The target is small ribosomal subunit protein bS6 from Chloroflexota.

Target sequence: MRDYELMLILHPDVDSERMTVVLDRIRRVISNSGGDIIEEENWGKKRLAFKIANQTDANYHIVSISMDPSLSAELENSLNLLDDVIRHMLVRQEEVAV

Starting nanobody, numbered sequentially along its chain: QVQLQESGGGLVQPGGSLRLSCAASGRTDGKFSEGWFRQAPGKGREFVASIVTGTGLTDYTDSVKGRFTISRDNAKNTMYLQMNNLKPEDTATYYCARSQRLLLTIKLGQVDHWGQGTQVTVSS

Structure prediction before any mutation:
């Protein structure tokens, strides 16, 4: 298990129900090896520097996850298939020495 | 190890401008959040502004919105704070900070690396 931060750049009109669909897909992918969502934070609607998927704005949602590193490609592929996910950025967190 | 070094502080009159720089040594890749904190005499260190690498997203404390602009030159591994329309209450030691997490607003406990600070004094 490793800790990751996943930035979701979502369609600007995503509501709570559509967000739940996205989050459930993430859980489905990572739970097979005991992974889960640890915390989440919504940064709200932000202006894009240029249009992505014909949008000028996007909703940014940050998800902290624990997952087996072997699942990262499957997770990213699954996110690429979701219409509400315009882009994503998956970043592995490194442990800080005490 | 990442090391951060501030520069550009000084004495300026109210309404003036100043540009702070924060040069980082060490890791030049990856995704993280960087920002500025400040500490006035007798007060705690407080958040001023942040930037999330890779996205260019920024956040500001309310008292500096519209006057301060944070930016980053990734090729030089250097973060900047452009401070316009400076007020006496902006007088403080300014610290650059980096968190390895992706954070829009950086809390004190989330800072992994601090600079040594640069003094900004706004007075007549």
């Amino acid at each position: 298990m490793r800790d990751y931060e996943l930035m979701l750049i979502l369609h600007p009109d995503v509501d709570s129900e559509r967000m739940t669909v996205v989050l459930d897909r993430i859980r489905r992918v990572i739970s097979n090896s005991g992974g889960d969502i640890i915390e989440e934070e919504n940064w709200g609607k932000k202006r894009l520097a240029f249009k992505i998927a014909n949008q000028t704005d996007a909703n940014y949602h940050i998800v902290s996850i624990s997952m087996d590193p072997s699942l990262s490609a499957e997770l990213e592929n699954s996110l690429n298939l979701l219409d509400d996910v315009i882009r994503h950025m998956l970043v592995r967190q490194e442990e800080v020495a005490v | 190890q990442v090391q951060l070094q501030e520069s550009g502080g000084g004495l300026v009159q109210p309404g003036g401008s100043l540009r702070l720089s924060c040069a980082a040594s060490g890791r030049t890749d990856g995704k993280f959040s960087e920002g500025w904190f400040r500490q006035a005499p007798g007060k705690g260190r407080e958040f001023v502004a942040s930037i999330v690498t890779g996205t260019g997203l920024t956040d500001y404390t309310d008292s500096v919105k519209g006057r301060f602009t944070i930016s980053r030159d990734n090729a030089k591994n250097t973060m900047y704070l452009q401070m316009n329309n400076l007020k006496p209450e902006d007088t403080a030691t300014y610290y650059c900070a980096r968190s390895q997490r992706l954070l829009l607003t950086i809390k004190l406990g989330q800072v992994d690396h601090w600079g040594q600070g640069t003094q900004v004094t706004v007075s007549s």

All structures and binding outcomes described here are computational predictions, and none comes from an experiment.

The first round introduces R27H, F32L and T55V, and predicted affinity rises. In CDR1, Leu32 rests against target Glu5 and Val91, whereas Phe32 had no stable contact. Val55 keeps the threonine's contact with target Met7, offering a methyl in place of a hydroxyl, and position 27 stays out of the interface. Elsewhere, binder Lys31 leaves target Met89 and Val91, binder Leu102 gains target Trp43 and Ile62, and binder Gln100 forms a backbone hydrogen bond to target Gln93. Better nonpolar packing may explain the gain, and all three mutations enter the working design.

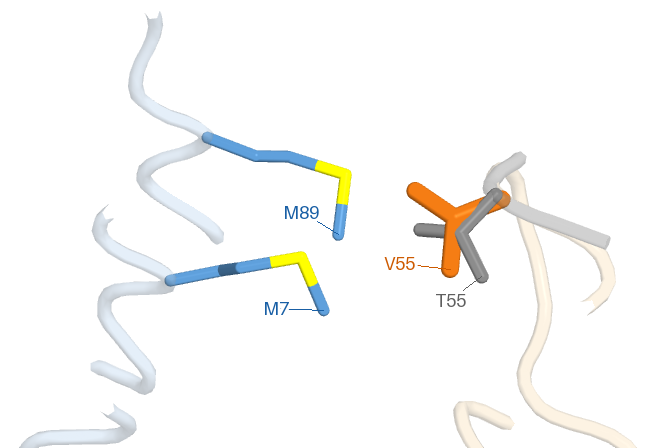
T55V is shown near target Met7 and Met89, with the old side chain in gray, the new one in orange and target residues in blue. Here and below, any dashes link polar atoms that lie close in one sampled model; the text follows the consensus of the predictions, so the two can differ.

Round two combines L57F, R101Y and L102N, giving a much poorer predicted binder. In the working design, Arg101 forms salt bridges with target Glu5 and Glu39 and a hydrogen bond with Ser64, while Leu57 and Leu102 cover largely nonpolar target surface. The variant cannot be placed reliably, so its contacts are unknown. Losing the positive charge and making position 102 polar are both plausible causes.

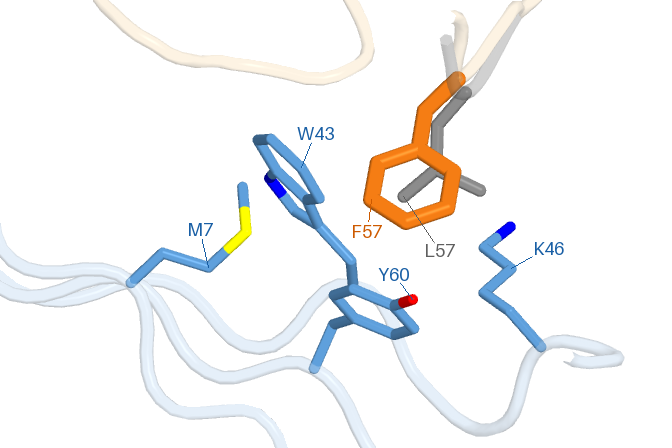
L57F is shown with target Met7, Trp43, Lys46 and Tyr60, with the variant laid onto the earlier design's pose.

With V52T and G109S in round three, predicted affinity falls. Binder Thr52 lies against target Trp43 as the valine did, and position 109 has no lasting contact in either form, but binder Leu102 loses its own contact with that tryptophan. Threonine resembles valine in shape, so the cost may come from putting a hydroxyl beside the indole ring.

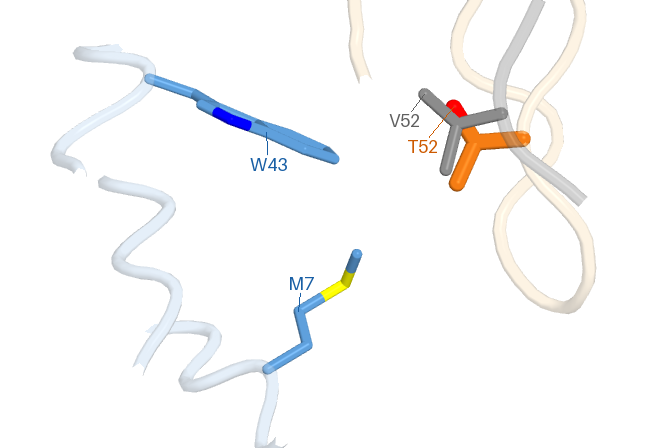
V52T is shown beside target Met7 and Trp43.

Round four tests L57R and L104I, and predicted affinity falls sharply. Both original leucines touch target Trp43, and binder Leu57 also meets target Lys46 and Tyr60. No dependable arrangement emerges for the variant. An arginine at 57 could be repelled by that lysine, and isoleucine at 104, which branches closer to the backbone, could fit the tryptophan less well.

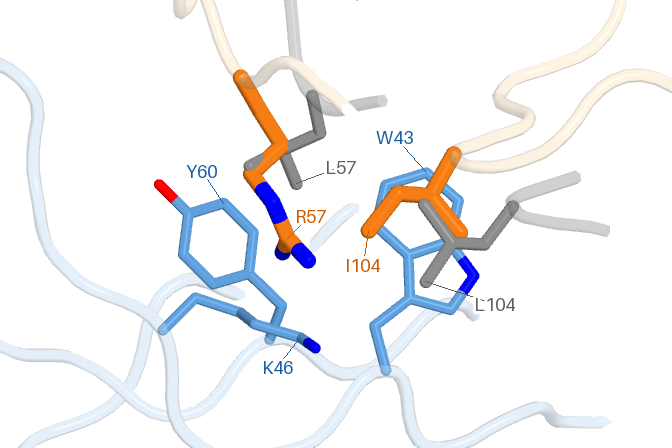
L57R and L104I are drawn with target Trp43, Lys46 and Tyr60.

The fifth round pairs V52T with Q100V and yields a poorer predicted binder. Thr52 again stays on target Trp43, but binder Val100 only grazes target Gln93, with which Gln100 made a backbone hydrogen bond. That loss may contribute, although a second decline involving V52T also casts suspicion on the threonine.

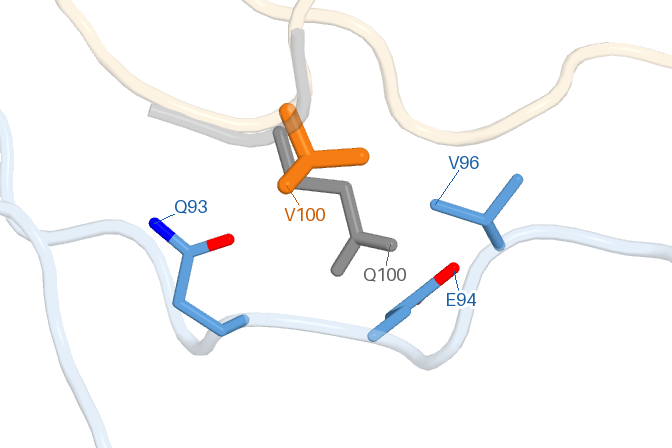
Q100V appears with target Gln93, Glu94 and Val96.

L57I and R101N follow in round six, where predicted affinity falls steeply. The modelled complex is too uncertain to assign contacts. Isoleucine preserves the nonpolar character of binder position 57, whereas the short, neutral asparagine cannot reproduce the salt bridges from Arg101 to target Glu5 and Glu39. Chemistry therefore points more toward R101N, though the two effects are not separated.

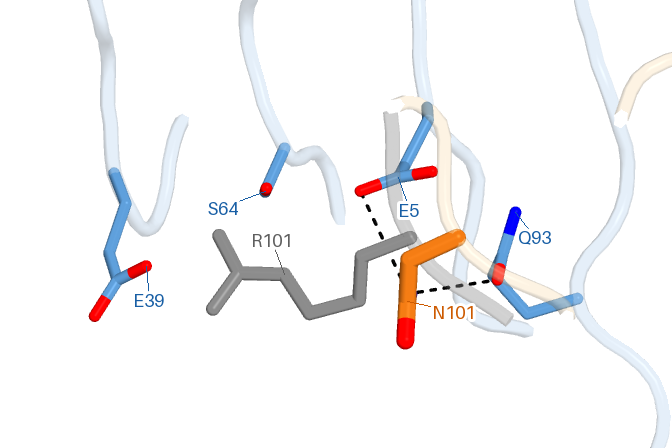
R101N is shown with target Glu5, Glu39, Ser64 and Gln93.

Round seven brings V52D, R101L and L103G, and the result is a far poorer predicted binder with no credible placement on the target. The mutations put a negative charge where binder Val52 met target Trp43 and remove the positive charge facing the target's glutamates. Binder Leu103 only brushed the tryptophan, but a glycine there could make CDR3 more flexible.

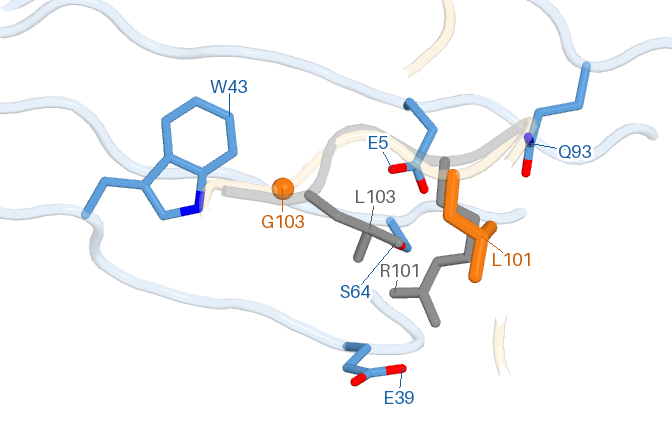
R101L and L103G are superimposed on the earlier design's pose, near target Glu5, Glu39, Trp43, Ser64 and Gln93.

In round eight, G30L, R101L and L104I produce a large fall in predicted affinity. Binder Gly30 had only marginal contact with target Glu94, while Arg101 and Leu104 engaged the target's acidic pair and Trp43, respectively. The new binding geometry is unresolved. Leucine at 101 cannot form salt bridges, which offers one explanation without excluding the other mutations.

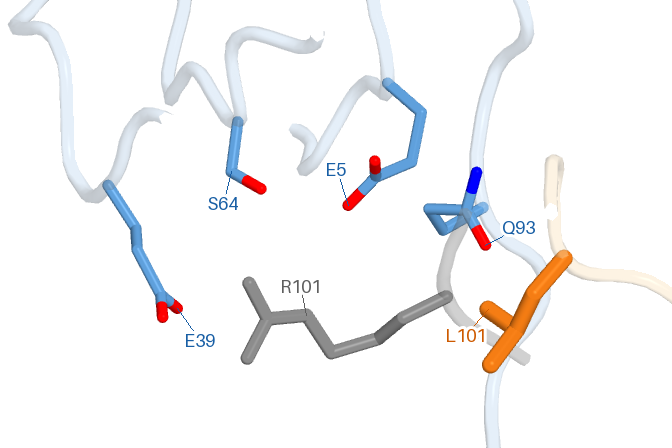
R101L is drawn with target Glu5, Glu39, Ser64 and Gln93.

Round nine combines L32G and L102Y, giving a better predicted binder. Tyr102 keeps the backbone hydrogen bond to target Glu5 and the packing against Glu5, Met7, Trp43 and Ile62, and it exchanges target Met89 for Val91. Gly32 gives up the leucine's contacts, while binder Lys31 returns to target Val91 and binder Gln100 meets target Glu94, hydrogen bonding to its backbone. The broad aromatic ring may cover these target strands well enough to offset the lost leucine at 32. Both mutations are carried forward.

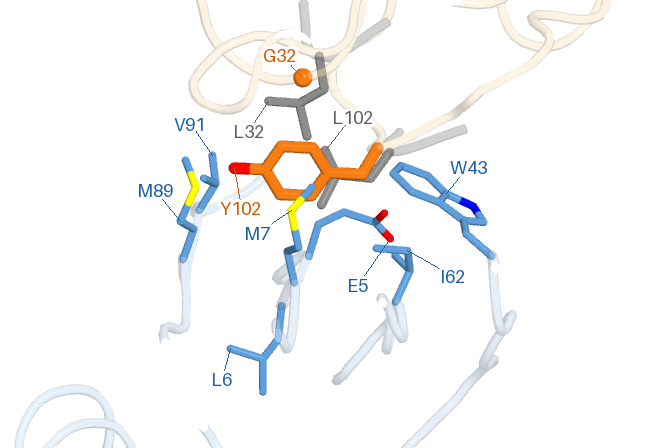
L102Y and L32G are shown with target Glu5, Met7, Trp43, Ile62, Met89 and Val91.

With V55F, R101N and Y102F in round ten, predicted affinity falls markedly. Phe55 keeps target Met7 and trades Tyr60 for Ile9 and Met89. Phe102 retains the backbone hydrogen bond but touches target Met89 in place of Ile62. Asn101 hydrogen bonds to target Glu5 and Gln93, yet both salt bridges are gone. Neutral hydrogen bonds may be a poor substitute for charge pairing here, although either phenylalanine could share the blame.

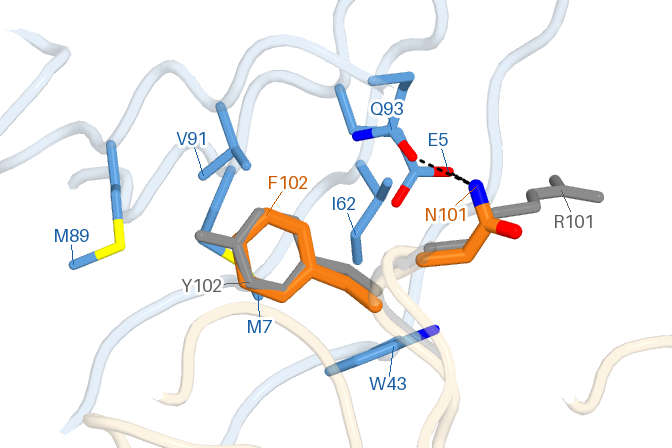
Y102F and R101N appear among target residues including Glu5, Met7, Trp43 and Gln93.

Round eleven introduces K31R, V55R and Q100R, which make a much poorer predicted binder whose contacts cannot be established. Previously, binder Lys31 lay against target Val91, and binder Gln100 against target Gln93 and Glu94. V55R seems the harshest change, since it puts a long, charged side chain where a compact valine met target Met7 and Tyr60.

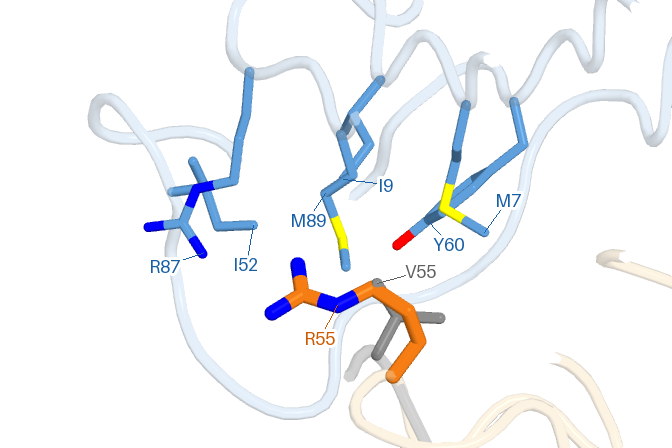
V55R is shown with target Met7, Ile9, Ile52, Tyr60, Arg87 and Met89.

V52Y, Y102H and L104I are tested in round twelve, and predicted affinity falls a long way. All three original binder residues touch target Trp43, and the variant has no trustworthy docked position. Tyrosine may crowd the space that Val52 occupied, while the smaller, more polar histidine may cover less nonpolar surface than Tyr102.

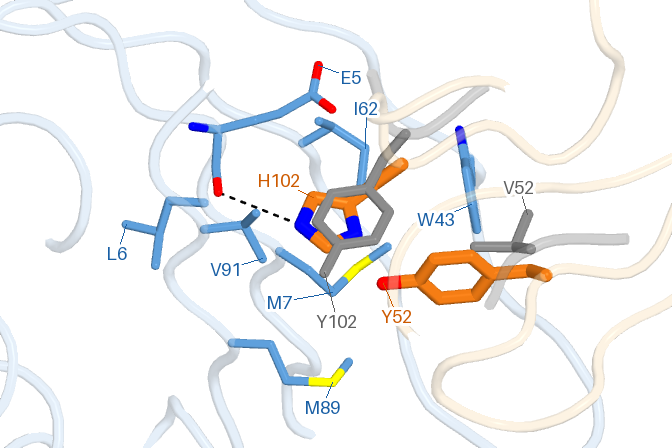
Y102H and V52Y are drawn with target residues including Glu5, Met7, Trp43 and Ile62.

Round thirteen tests G32L and G109S, and predicted affinity rises. The restored Leu32 again meets target Glu5 and Val91, while binder Lys31 and Tyr102 both lose contact with that valine. Ser109, like the glycine before it, makes no persistent target contact. The leucine's packing is the more direct explanation, but an effect of serine on the shape of CDR3 remains possible. The working design takes both mutations.

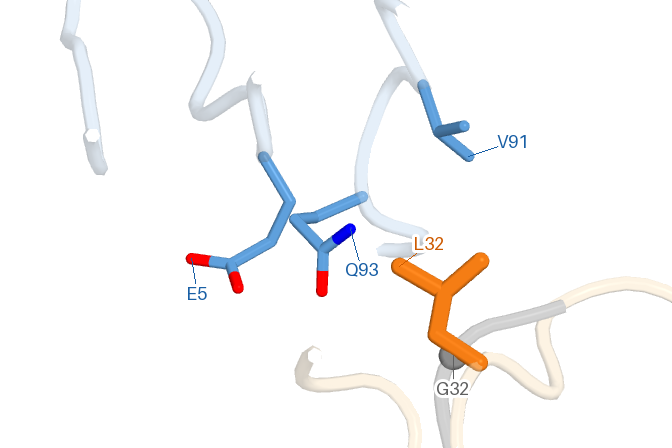
G32L is shown beside target Glu5, Val91 and Gln93.

In round fourteen, R101E and L104I give a far poorer predicted binder that cannot be positioned with confidence. Arg101 in the working design now lies against target Glu5 and forms its salt bridge with target Glu39. A glutamate there would probably be repelled by both, and isoleucine at 104 may also disturb the contact with target Trp43.

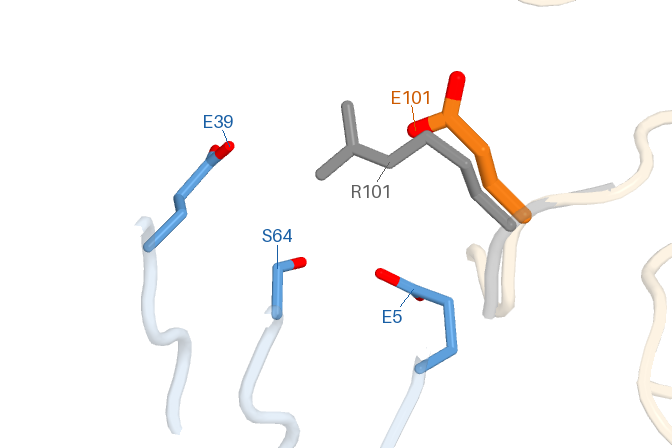
R101E is overlaid on the earlier design's pose, with target Glu5, Glu39 and Ser64.

Predicted affinity after Y102R and L103A, the mutations of round fifteen, falls sharply. No reliable complex is obtained. Arginine would bring a charge onto target Met7, Trp43 and Ile62, a surface that seems better suited to the tyrosine ring. Binder Leu103 has little direct contact to lose, though it might support the loop.

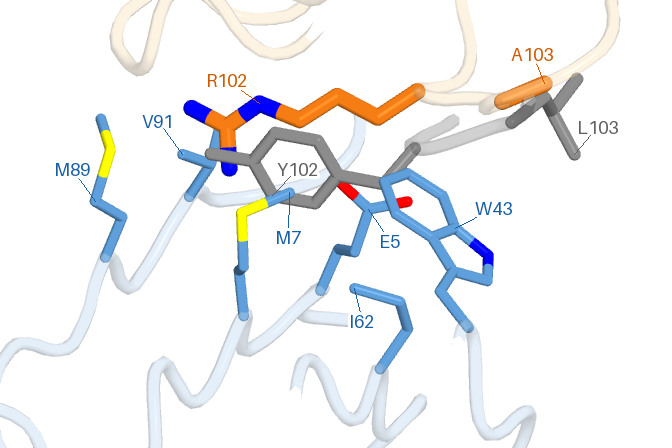
Y102R and L103A appear with target Glu5, Met7, Trp43, Ile62, Met89 and Val91.

Round sixteen brings L32V, V55W and L103W, and the variant is a much poorer predicted binder, with its orientation left uncertain. Valine shortens the binder side chain that reached target Glu5 and Val91. The tryptophans add considerable bulk, one where Val55 met target Met7 and Tyr60 and the other near target Trp43, so crowding is a reasonable guess.

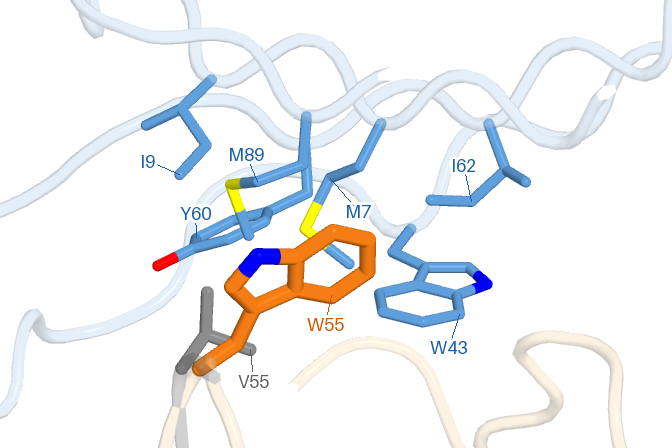
V55W is laid onto the earlier design's pose, among target Met7, Ile9, Trp43, Tyr60, Ile62 and Met89.

With V55S and L104K in round seventeen, predicted affinity falls greatly. Ser55 still touches target Met7 but no longer reaches Tyr60. Lys104 maintains contact with target Trp43, yet its positive charge sits close to that of target Lys46. Reduced nonpolar packing and electrostatic repulsion probably both contribute.

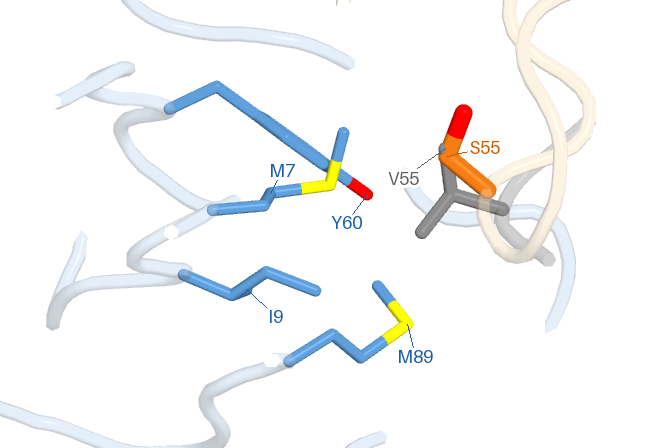
V55S is shown with target Met7, Ile9, Tyr60 and Met89.

Round eighteen pairs L57I with Y102M and yields a far poorer predicted binder. Ile57 keeps target Trp43 and Tyr60 but loses Lys46, and binder Val55 also parts from target Tyr60. Met102 preserves the backbone hydrogen bond to target Glu5, giving up target Ile62 for Met89 and Val91. These modest shifts do not readily explain so large a fall, which suggests that side-chain shape matters as well as hydrophobicity.

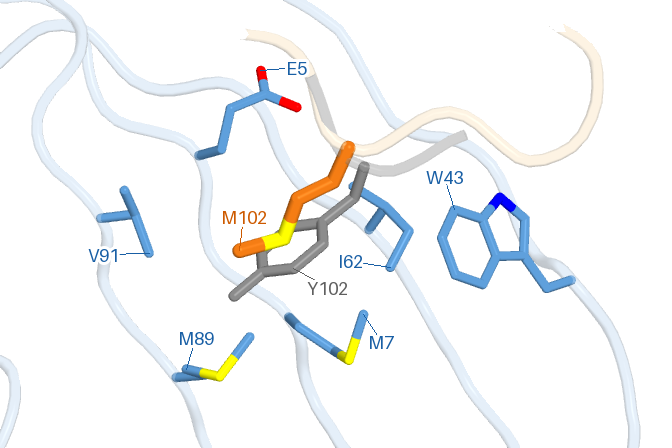
Y102M is drawn with target Glu5, Met7, Trp43, Ile62, Met89 and Val91.

In round nineteen, the mutations are L32K and L57F, and predicted affinity falls. Lys32 stays against target Val91 but loses Glu5, forming no salt bridge despite the opposite charges. Phe57 touches target Trp43, Lys46 and Tyr60 just as the leucine did. The lost packing at 32 may be responsible, although unchanged neighbours do not guarantee that the larger ring fits equally well.

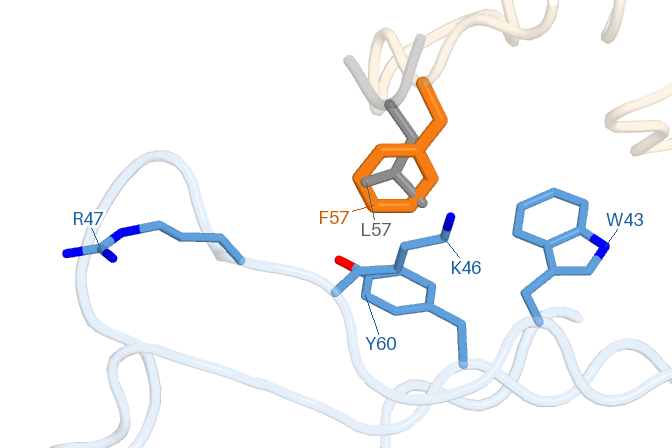
L57F is shown with target Trp43, Lys46, Arg47 and Tyr60.

The best design overall is the working design from round thirteen, which differs from the start by R27H, F32L, T55V, L102Y and G109S. It is a far better predicted binder than the starting nanobody, and its interface is modelled with moderate confidence.

Final sequence: QVQLQESGGGLVQPGGSLRLSCAASGHTDGKLSEGWFRQAPGKGREFVASIVTGVGLTDYTDSVKGRFTISRDNAKNTMYLQMNNLKPEDTATYYCARSQRYLLTIKLSQVDHWGQGTQVTVSS

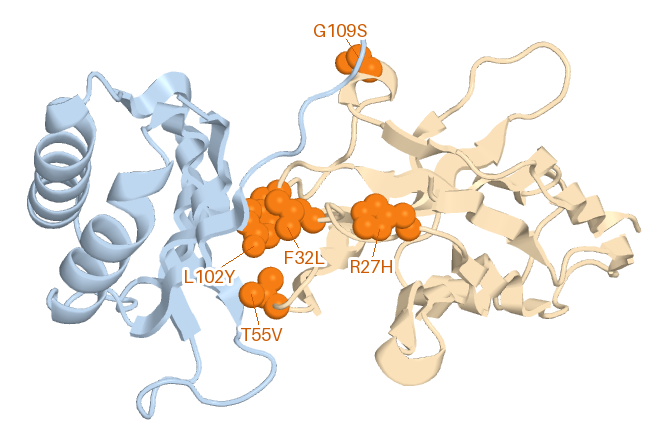
The whole final complex is shown with the target in pale blue, the binder in pale orange and the side chains that differ from the start as orange spheres.

Because every round changes several residues, the preferences at single positions are inferences. Within that limit, the predictions favor a binder that covers the target's nonpolar strand surface and sets a positive charge against the neighbouring glutamates. In CDR3, this means arginine at 101, facing target Glu5 and Glu39, and tyrosine at 102, lying over target Met7, Trp43 and Ile62 with a backbone hydrogen bond to Glu5. Leucine also serves at 102, though the best designs carry tyrosine. Binder Gln100 adds a backbone hydrogen bond to target Gln93.

Around this centre, the predictions favor aliphatic side chains of modest size: binder Leu32 on target Glu5 and Val91, Val52 and Leu104 on target Trp43, Val55 on target Met7 and Tyr60, and Leu57 on target Trp43, Lys46 and Tyr60. Binder His27 and Ser109 are retained without an evident interface role. The predictions weigh against replacing Arg101, putting charged or small polar residues on the nonpolar patch, and enlarging the two valines to aromatics. Even exchanging leucine for isoleucine at 57 or 104 appears only in much poorer predicted binders, so the predictions favor preserving the shape of these side chains along with their nonpolar character.